Designing a nanobody against a DUF5615 domain

How do you cover an exposed tryptophan on a helix while also satisfying the charges and the polar loop around it? That is the problem posed by our target, a DUF5615 domain-containing protein from Chloroflexota. Every structure and binding outcome here is computed, not measured.

The target sequence: MSESIRLYLDEDAQRTALVRALRARQFDVLTANEAGQVGVTDAEQLSYAAWQRHTIFTFNRGDFIQLHTKYMQQNQSHAGIIVSDQLEIGVITRRLLRLLDNRSGEDMQNWLEFLSNWR

The starting nanobody: QVQLVESGGGSVQAGGSLRLSCAASGSISSLNFVGWFRQAPGKEREGVAALVTKRGSTYYADSVKGRFTVSLDNAKNTVYLQMNSLKPEDTALYYCAALTDSLLYGVDAHIYDYWGQGTQVTVSA

In silico complex, binder last:
């Protein structure tokens, strides 16, 4: 009864090829562009994803590590954060699909995950 | 010290609309983030919709996105929640809440500094 991860791609991570690959596998994917969240701060991106109960995928590692720490210190909730280096899209796609196949939405609750763990 | 007063609740049939108002006793623009929460019997209080007073950015729970709209009228010192296409599962006590100085626009009720008394919304099948 674990729900699948619902993914939110921030402005810099919403690559067309990635979105298509995830949706072809029937994953629930929302992009910053579709959400009208272009040009907003990292704090606002995380807040948007949390309100939508989406796990955010981002390349802004340092900023989101700090936001995650702040959320935990203040006992605030989010639906998960996945951080990655900017790599070739095929590498990102393969790793992200592995993560999505092996984690649930519940597993990601209040969790920060490094995509590099999913080689 | 700020007081928040909700109004506009009531009973409506499924598919109907209601508009809730949250009037602030002080300047609402000094309340950095203003939001609507709801609580159904036996459930936890949950975030519904919210807005950043300075930027006008809006946030919506997945369950209400596309049906509810939050807005601000600074001149009237009031935040509104327009609720369209109401469903029985929207039945709850609706609260207005605000944060003054946080830059984390959080979904969890416990971080909000100010709360109204609530207004009841009942949606019949």
């Amino acid at each position: 009864m674990s729900e699948s991860i619902r993914l939110y791609l921030d402005e810099d991570a919403q690559r067309t090829a990635l979105v298509r690959a995830l949706r072809a596998r029937q994953f629930d994917v929302l992009t910053a562009n579709e959400a009208g969240q272009v040009g907003v701060t990292d704090a606002e991106q995380l807040s948007y994803a949390a309100w939508q109960r989406h796990t955010i995928f981002t390349f802004n590692r340092g900023d989101f590590i700090q936001l995650h720490t702040k959320y935990m210190q203040q006992n605030q909730s989010h639906a998960g954060i996945i951080v990655s280096d900017q790599l070739e899209i095929g590498v990102i796609t393969r790793r992200l699909l592995r993560l999505l196949d092996n984690r649930s939405g519940e597993d990601m609750q209040n969790w920060l995950e490094f995509l590099s763990n999913w080689r | 010290q700020v007081q928040l007063v909700e109004s506009g609740g009531g009973s409506v049939q499924a598919g109907g609309s209601l508009r809730l108002s949250c009037a602030a006793s002080g300047s609402i623009s000094s309340l950095n983030f203003v939001g609507w929460f709801r609580q159904a019997p036996g459930k936890e209080r949950e975030g519904v919709a919210a807005l950043v007073t300075k930027r006008g950015s809006t946030y919506y729970a997945d369950s209400v996105k596309g049906r509810f709209t939050v807005s601000l009228d600074n001149a009237k010192n009031t935040v509104y929640l327009q609720m369209n296409s109401l469903k029985p599962e929207d039945t709850a006590l609706y609260y207005c809440a605000a944060l003054t100085d946080s830059l984390l626009y959080g979904v969890d009720a416990h971080i909000y500094d100010y709360w109204g008394q609530g207004t009841q919304v009942t949606v019949s099948a």

Numbering runs sequentially along each chain, with no antibody scheme. At the start, binder F33, A50, Y59 and V107 surround target W51, binder R55 and D62 pair with target E44 and R6, and CDR3 follows the target loop around Q76. All mutations are in the binder, and each mutant is built from the best design so far, the incumbent.

We begin with D108V in CDR3. The aspartate rests on target Q76 and hydrogen-bonds to the backbone and side chain of S77. Set against the incumbent, the mutant's predicted binding is judged worse. No reliable pose emerges, plausibly because valine cannot make those bonds.

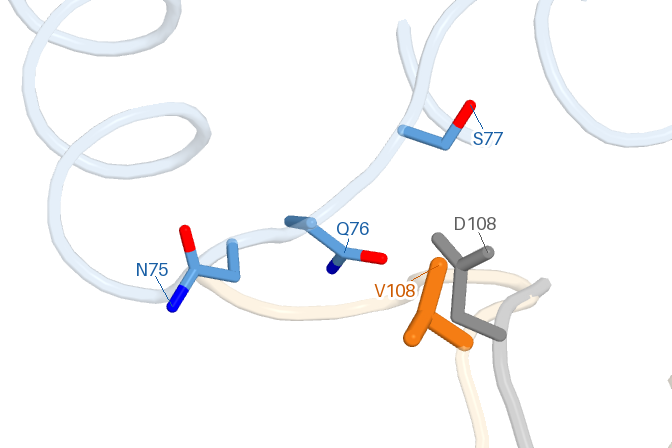
D108V beside target N75, Q76 and S77, with the old side chain gray, the new one orange and the target's residues blue. Dashes in these pictures mark polar contacts in a single prediction; some don't hold up in repeat predictions, and the text doesn't count them.

Y105T and G106D come together in CDR3. The tyrosine lies against target E44 and S47, with backbone hydrogen bonds to S47 and W51, while the glycine grazes W51 and Q76. When both enter the incumbent, modelled binding is greatly weakened. The complex is poorly defined, and either the missing ring or a crowded aspartate could be responsible.

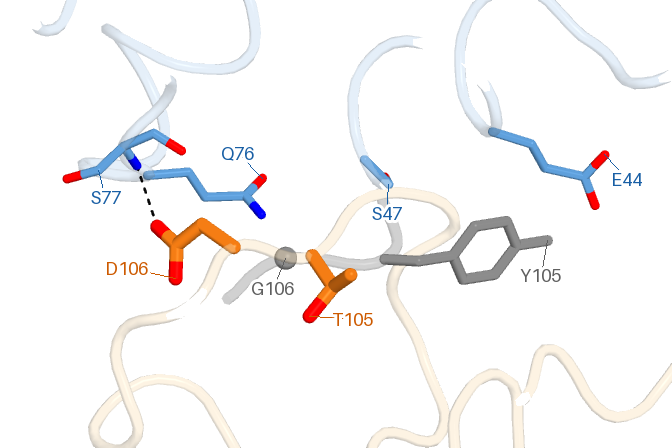
Y105T and G106D near target E44, S47, Q76 and S77.

V107L and I111N alter CDR3 residues that lean on target W51 and Q76, respectively. Relative to the incumbent, the pair is predicted to disfavor complex formation. Without a dependable pose, we can only suspect disturbed packing.

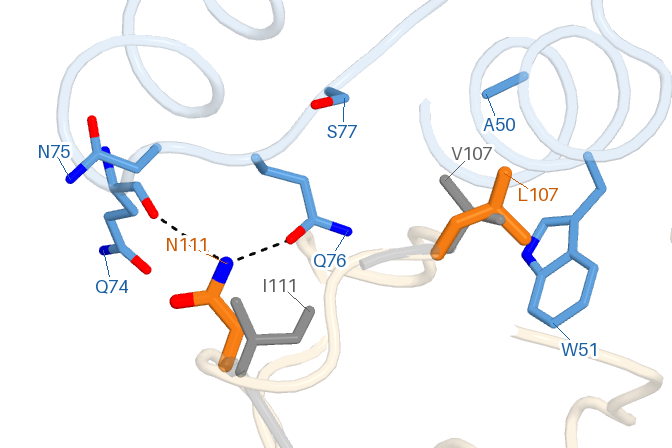
V107L and I111N near target W51 and Q76.

R55V replaces the CDR2 arginine paired with target E44, and V107A shortens the valine on target W51. This mutant is expected to engage far less strongly than the incumbent. It finds no settled placement, perhaps because a salt bridge and nonpolar contact go at once.

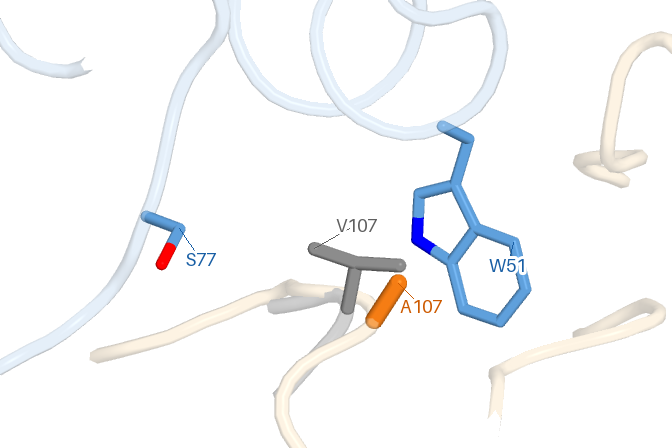
V107A laid onto the earlier pose, beside target W51 and S77.

Now V107L joins D108S, changing the neighbors that meet target W51 and S77. Computed binding comes out far weaker than the incumbent's. The pose is uncertain, but serine may be too short to replace aspartate's hydrogen bonds.

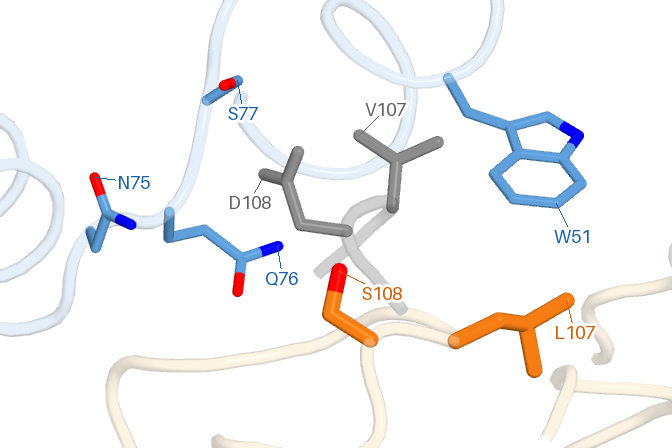
D108S and V107L near target W51, Q76 and S77.

R55D with V107L revisits the contacts with target E44 and W51. Against the incumbent, predicted binding is judged far worse. No trustworthy pose results. Aspartate would probably repel E44, although the leucine may share the blame.

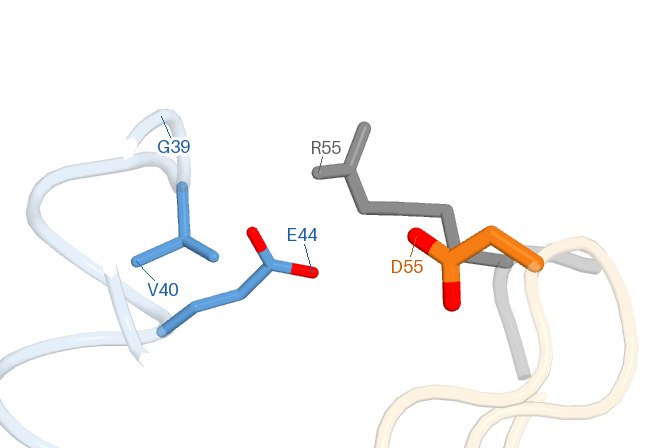
R55D laid onto the earlier pose, near target G39, V40 and E44.

Y59W enlarges a CDR2 ring nestled against target S47, Y48 and W51, while Y112S removes a CDR3 ring that brushes W51. When these are introduced, modelled binding is sharply weakened. The binder has no clear placement. Tryptophan may not fit, or serine may leave CDR3 unsupported.

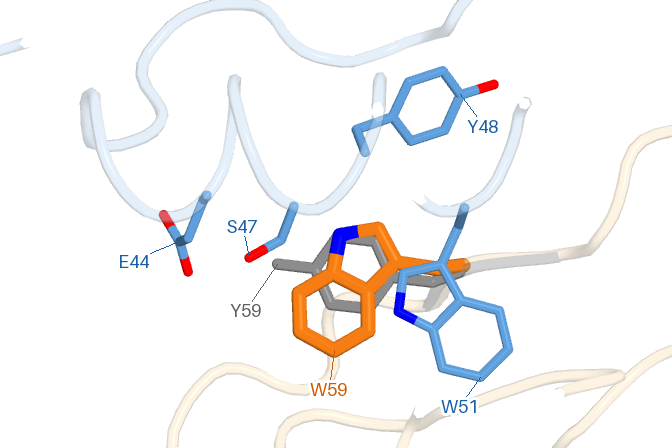
Y59W laid onto the earlier pose, near target S47, Y48 and W51.

T100A changes a CDR3 threonine with no lasting target contact. Relative to the incumbent, still our starting design, it seems to favor complex formation in the prediction, and it is carried forward. Alanine makes no steady contact either, so the contacts do not explain the gain.

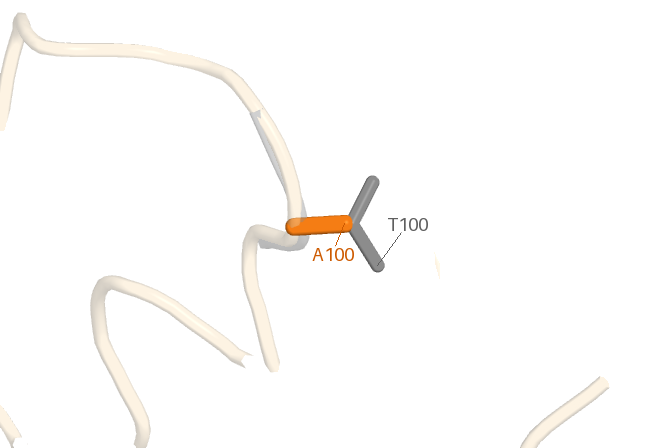
T100A, with no target residue close enough to draw.

K54S changes a CDR2 lysine that has no steady partner, and L104S a CDR3 leucine lying on target K70 and Y71. The mutant is predicted to engage more strongly than the incumbent, and both mutations stay. S104 hydrogen-bonds to target Q76, binder D62 gains contact with target Q52, and binder R55 loses its packing against target E44. A small polar residue may suit this polar edge, but neither mutation is tested alone.

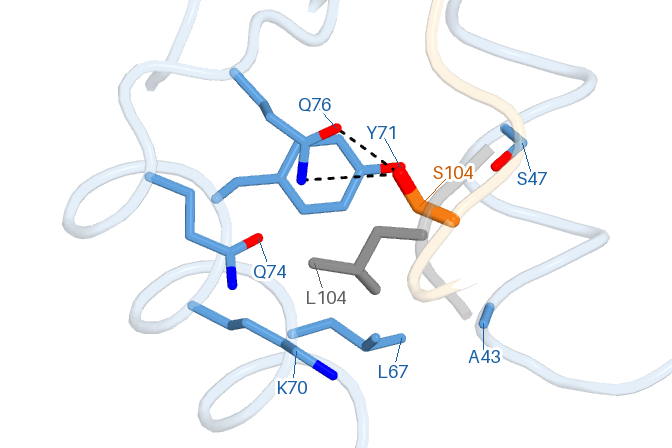
L104S among target K70, Y71, Q74 and Q76.

L99I and S102E alter two CDR3 residues that do not consistently reach the target. With them, computed binding comes out weaker than the incumbent's. Neither makes steady contact, yet binder R55 and Y105 pick up target V40 and A43, while binder D62, S104 and V107 lose target Q52, Q76 and A50. That suggests an indirect shift in the fit.

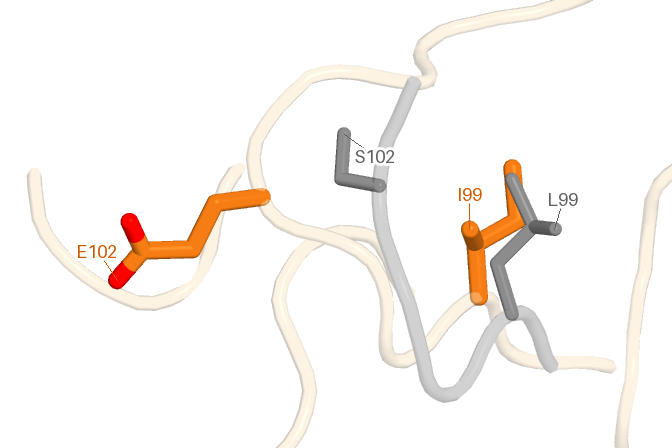
L99I and S102E, with no target residue near enough to show.

Y112F removes only a hydroxyl from the ring that skims target W51. Compared with the incumbent, its predicted binding is judged far worse. No reliable pose remains, which so faint a contact does not explain.

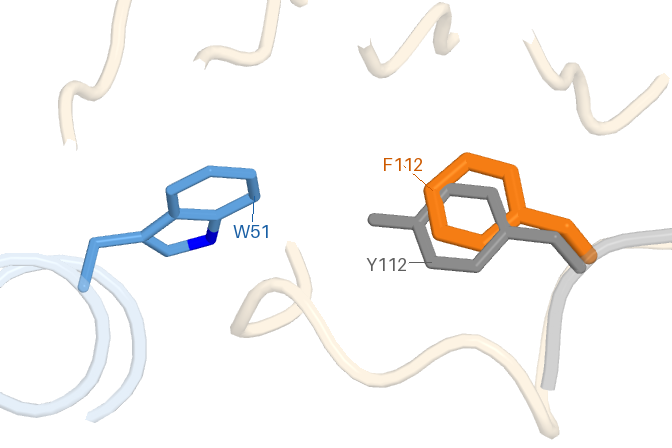
Y112F laid onto the earlier pose, beside target W51.

Next, Y112F is paired with L103D, at a CDR3 leucine without steady target contact. When both are introduced, modelled binding is improved, and this becomes the incumbent. D103 just reaches target K70, F112 has no steady contact, and binder G106 gains a backbone hydrogen bond to target W51. Binder F33, D62 and S104 lose their hold on target W51, Q52 and Q76. Since Y112F alone fares badly, L103D appears to compensate, perhaps by reshaping the loop or attracting K70.

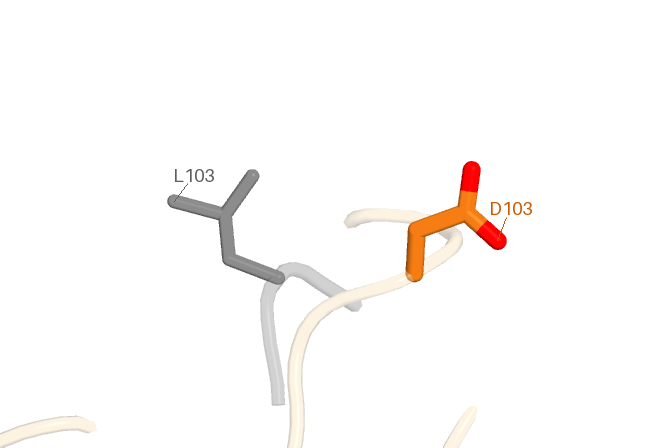
L103D, with the old binder laid onto the new pose and no target residue close enough to draw.

F33V shrinks a CDR1 ring now only grazing target S47 and W51, and Y105F alters the tyrosine resting on target A43 and E44. Relative to the incumbent, they are predicted to strongly disfavor complex formation. V33 has no steady contact. F105 meets target S47 and W51, with backbone hydrogen bonds to S47 and Y71, and binder S104 and G106 bond to target Q76. These added contacts do not explain the loss, though F33 may be needed to brace CDR3.

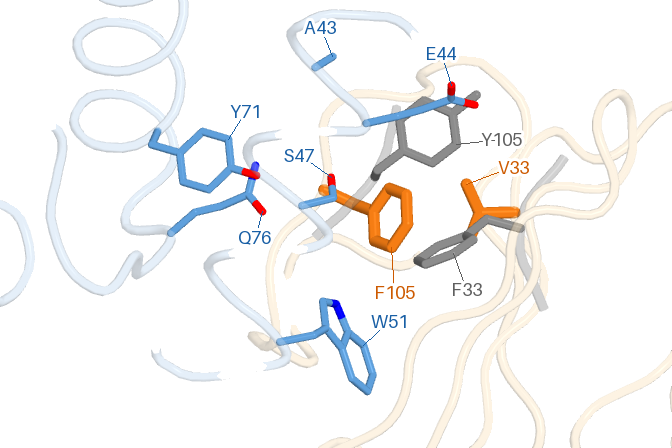
Y105F and F33V near target S47, W51, Y71 and Q76.

L99I and S102E return on this newer incumbent, where both positions still lack steady contacts. The mutant is expected to engage about as strongly as the incumbent, which stays. Binder D62 gains a salt bridge to target R53 without evident benefit. The pair's effect apparently depends on the surrounding sequence.

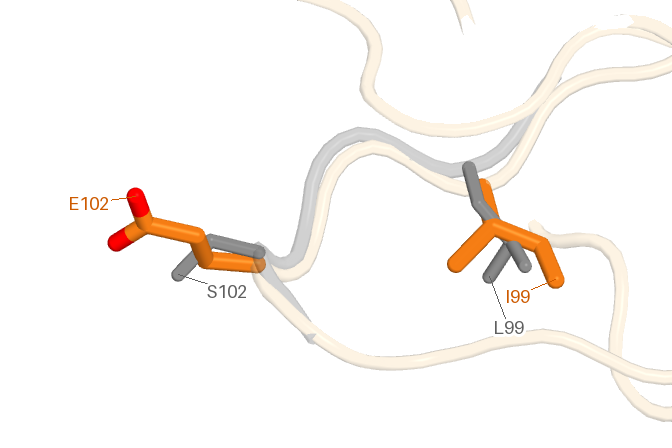
L99I and S102E, with no target residue within drawing range.

Now take S102E by itself, at that same noncontacting serine. Computed binding comes out far weaker than the incumbent's. There is no dependable pose to explain why, but the comparison suggests that L99I offsets the glutamate's cost.

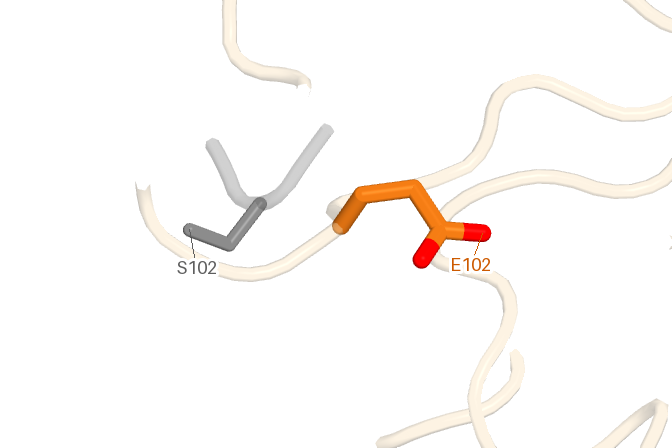
S102E laid onto the earlier pose, with no target residue close enough to draw.

S102E is then combined with Y105F, at the ring on target A43 and E44. Predicted binding is judged equivalent to the incumbent's, and neither mutation is kept. F105 retains both contacts and adds target S47. Binder F33 and R55 settle against target W51 and E44, while binder D108 loses its packing on target Q76. The tyrosine hydroxyl therefore seems dispensable in this setting.

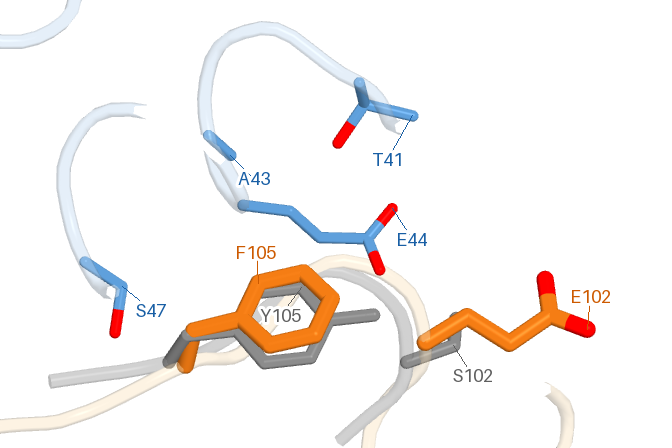
Y105F and S102E, with target T41, A43, E44 and S47.

T53V in CDR2 accompanies L99I, and neither old residue steadily touches the target. When they enter the incumbent, modelled binding is improved, and both are kept. The new residues also lack steady contacts, but binder R55 regains its packing on target E44. Better internal support for the loops is one possibility, with the credit undivided between the two mutations.

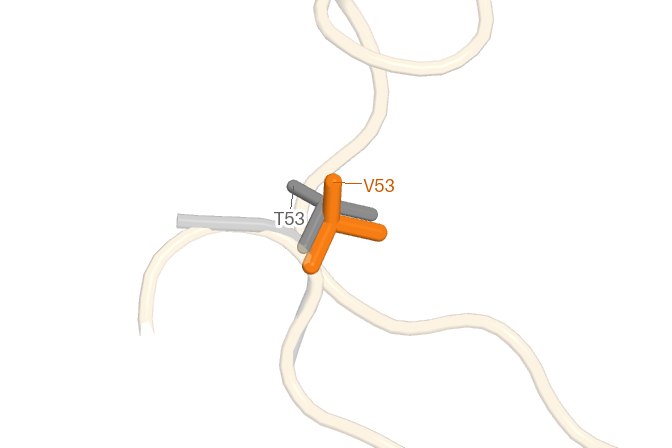
T53V, with no target residue near enough to show.

Y59W and Y105K replace two tyrosines. The first sits against target S47, Y48 and W51 and bonds to the E44 backbone. The second covers target A43 and E44, with a backbone hydrogen bond to Q76. Relative to the incumbent, the pair is predicted to heavily disfavor complex formation. No convincing pose forms, possibly because tryptophan crowds the helix or lysine cannot replace a flat ring.

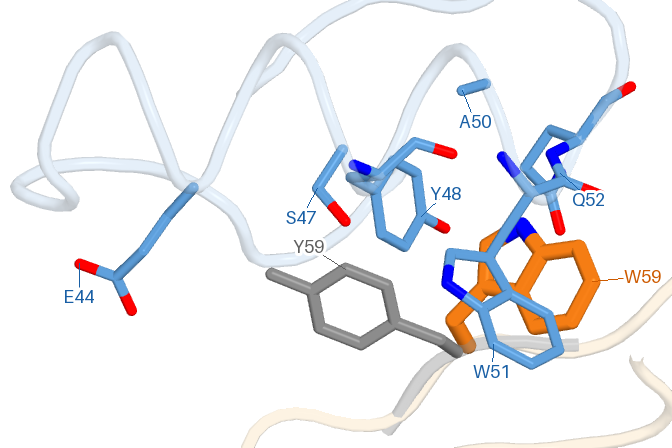
Y59W laid onto the earlier pose, near target E44, S47, Y48 and W51.

The best design overall carries T53V, K54S, L99I, T100A, L103D, L104S and Y112F. Its interface is confidently modelled, and it is predicted to bind far better than the start.

Its sequence: QVQLVESGGGSVQAGGSLRLSCAASGSISSLNFVGWFRQAPGKEREGVAALVVSRGSTYYADSVKGRFTVSLDNAKNTVYLQMNSLKPEDTALYYCAAIADSDSYGVDAHIFDYWGQGTQVTVSA

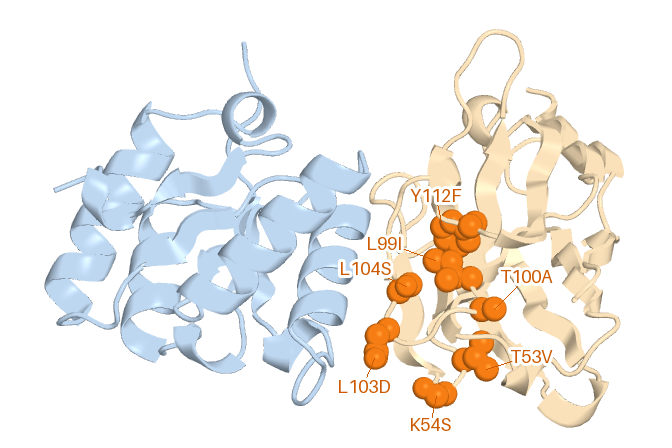
The whole final complex, with the target pale blue, the binder pale orange and the side chains that differ from the start as orange spheres.

So what does this target want? Around target W51, the predictions favor compact nonpolar side chains at binder A50 and V107, tyrosine at 59, and glycine at 106 for backbone hydrogen bonding. Target E44 is best met by arginine at binder 55 and an aromatic ring at 105. Binder D108 supplies hydrogen bonds to target S77, with binder H110 and I111 along the same target loop, while framework D62 and K65 meet target R6 and Q52.

The predicted gains come from around this core, in mutants with subtle changes away from the target or polar residues at binder 103 and 104. The predictions argue against D108V, and against S102E or Y112F alone. They also disfavor mutants that remove the binder's positive charge at 55, enlarge 59, resize 107, or lose the ring at 33 or 105, although those changes are seen only in pairs.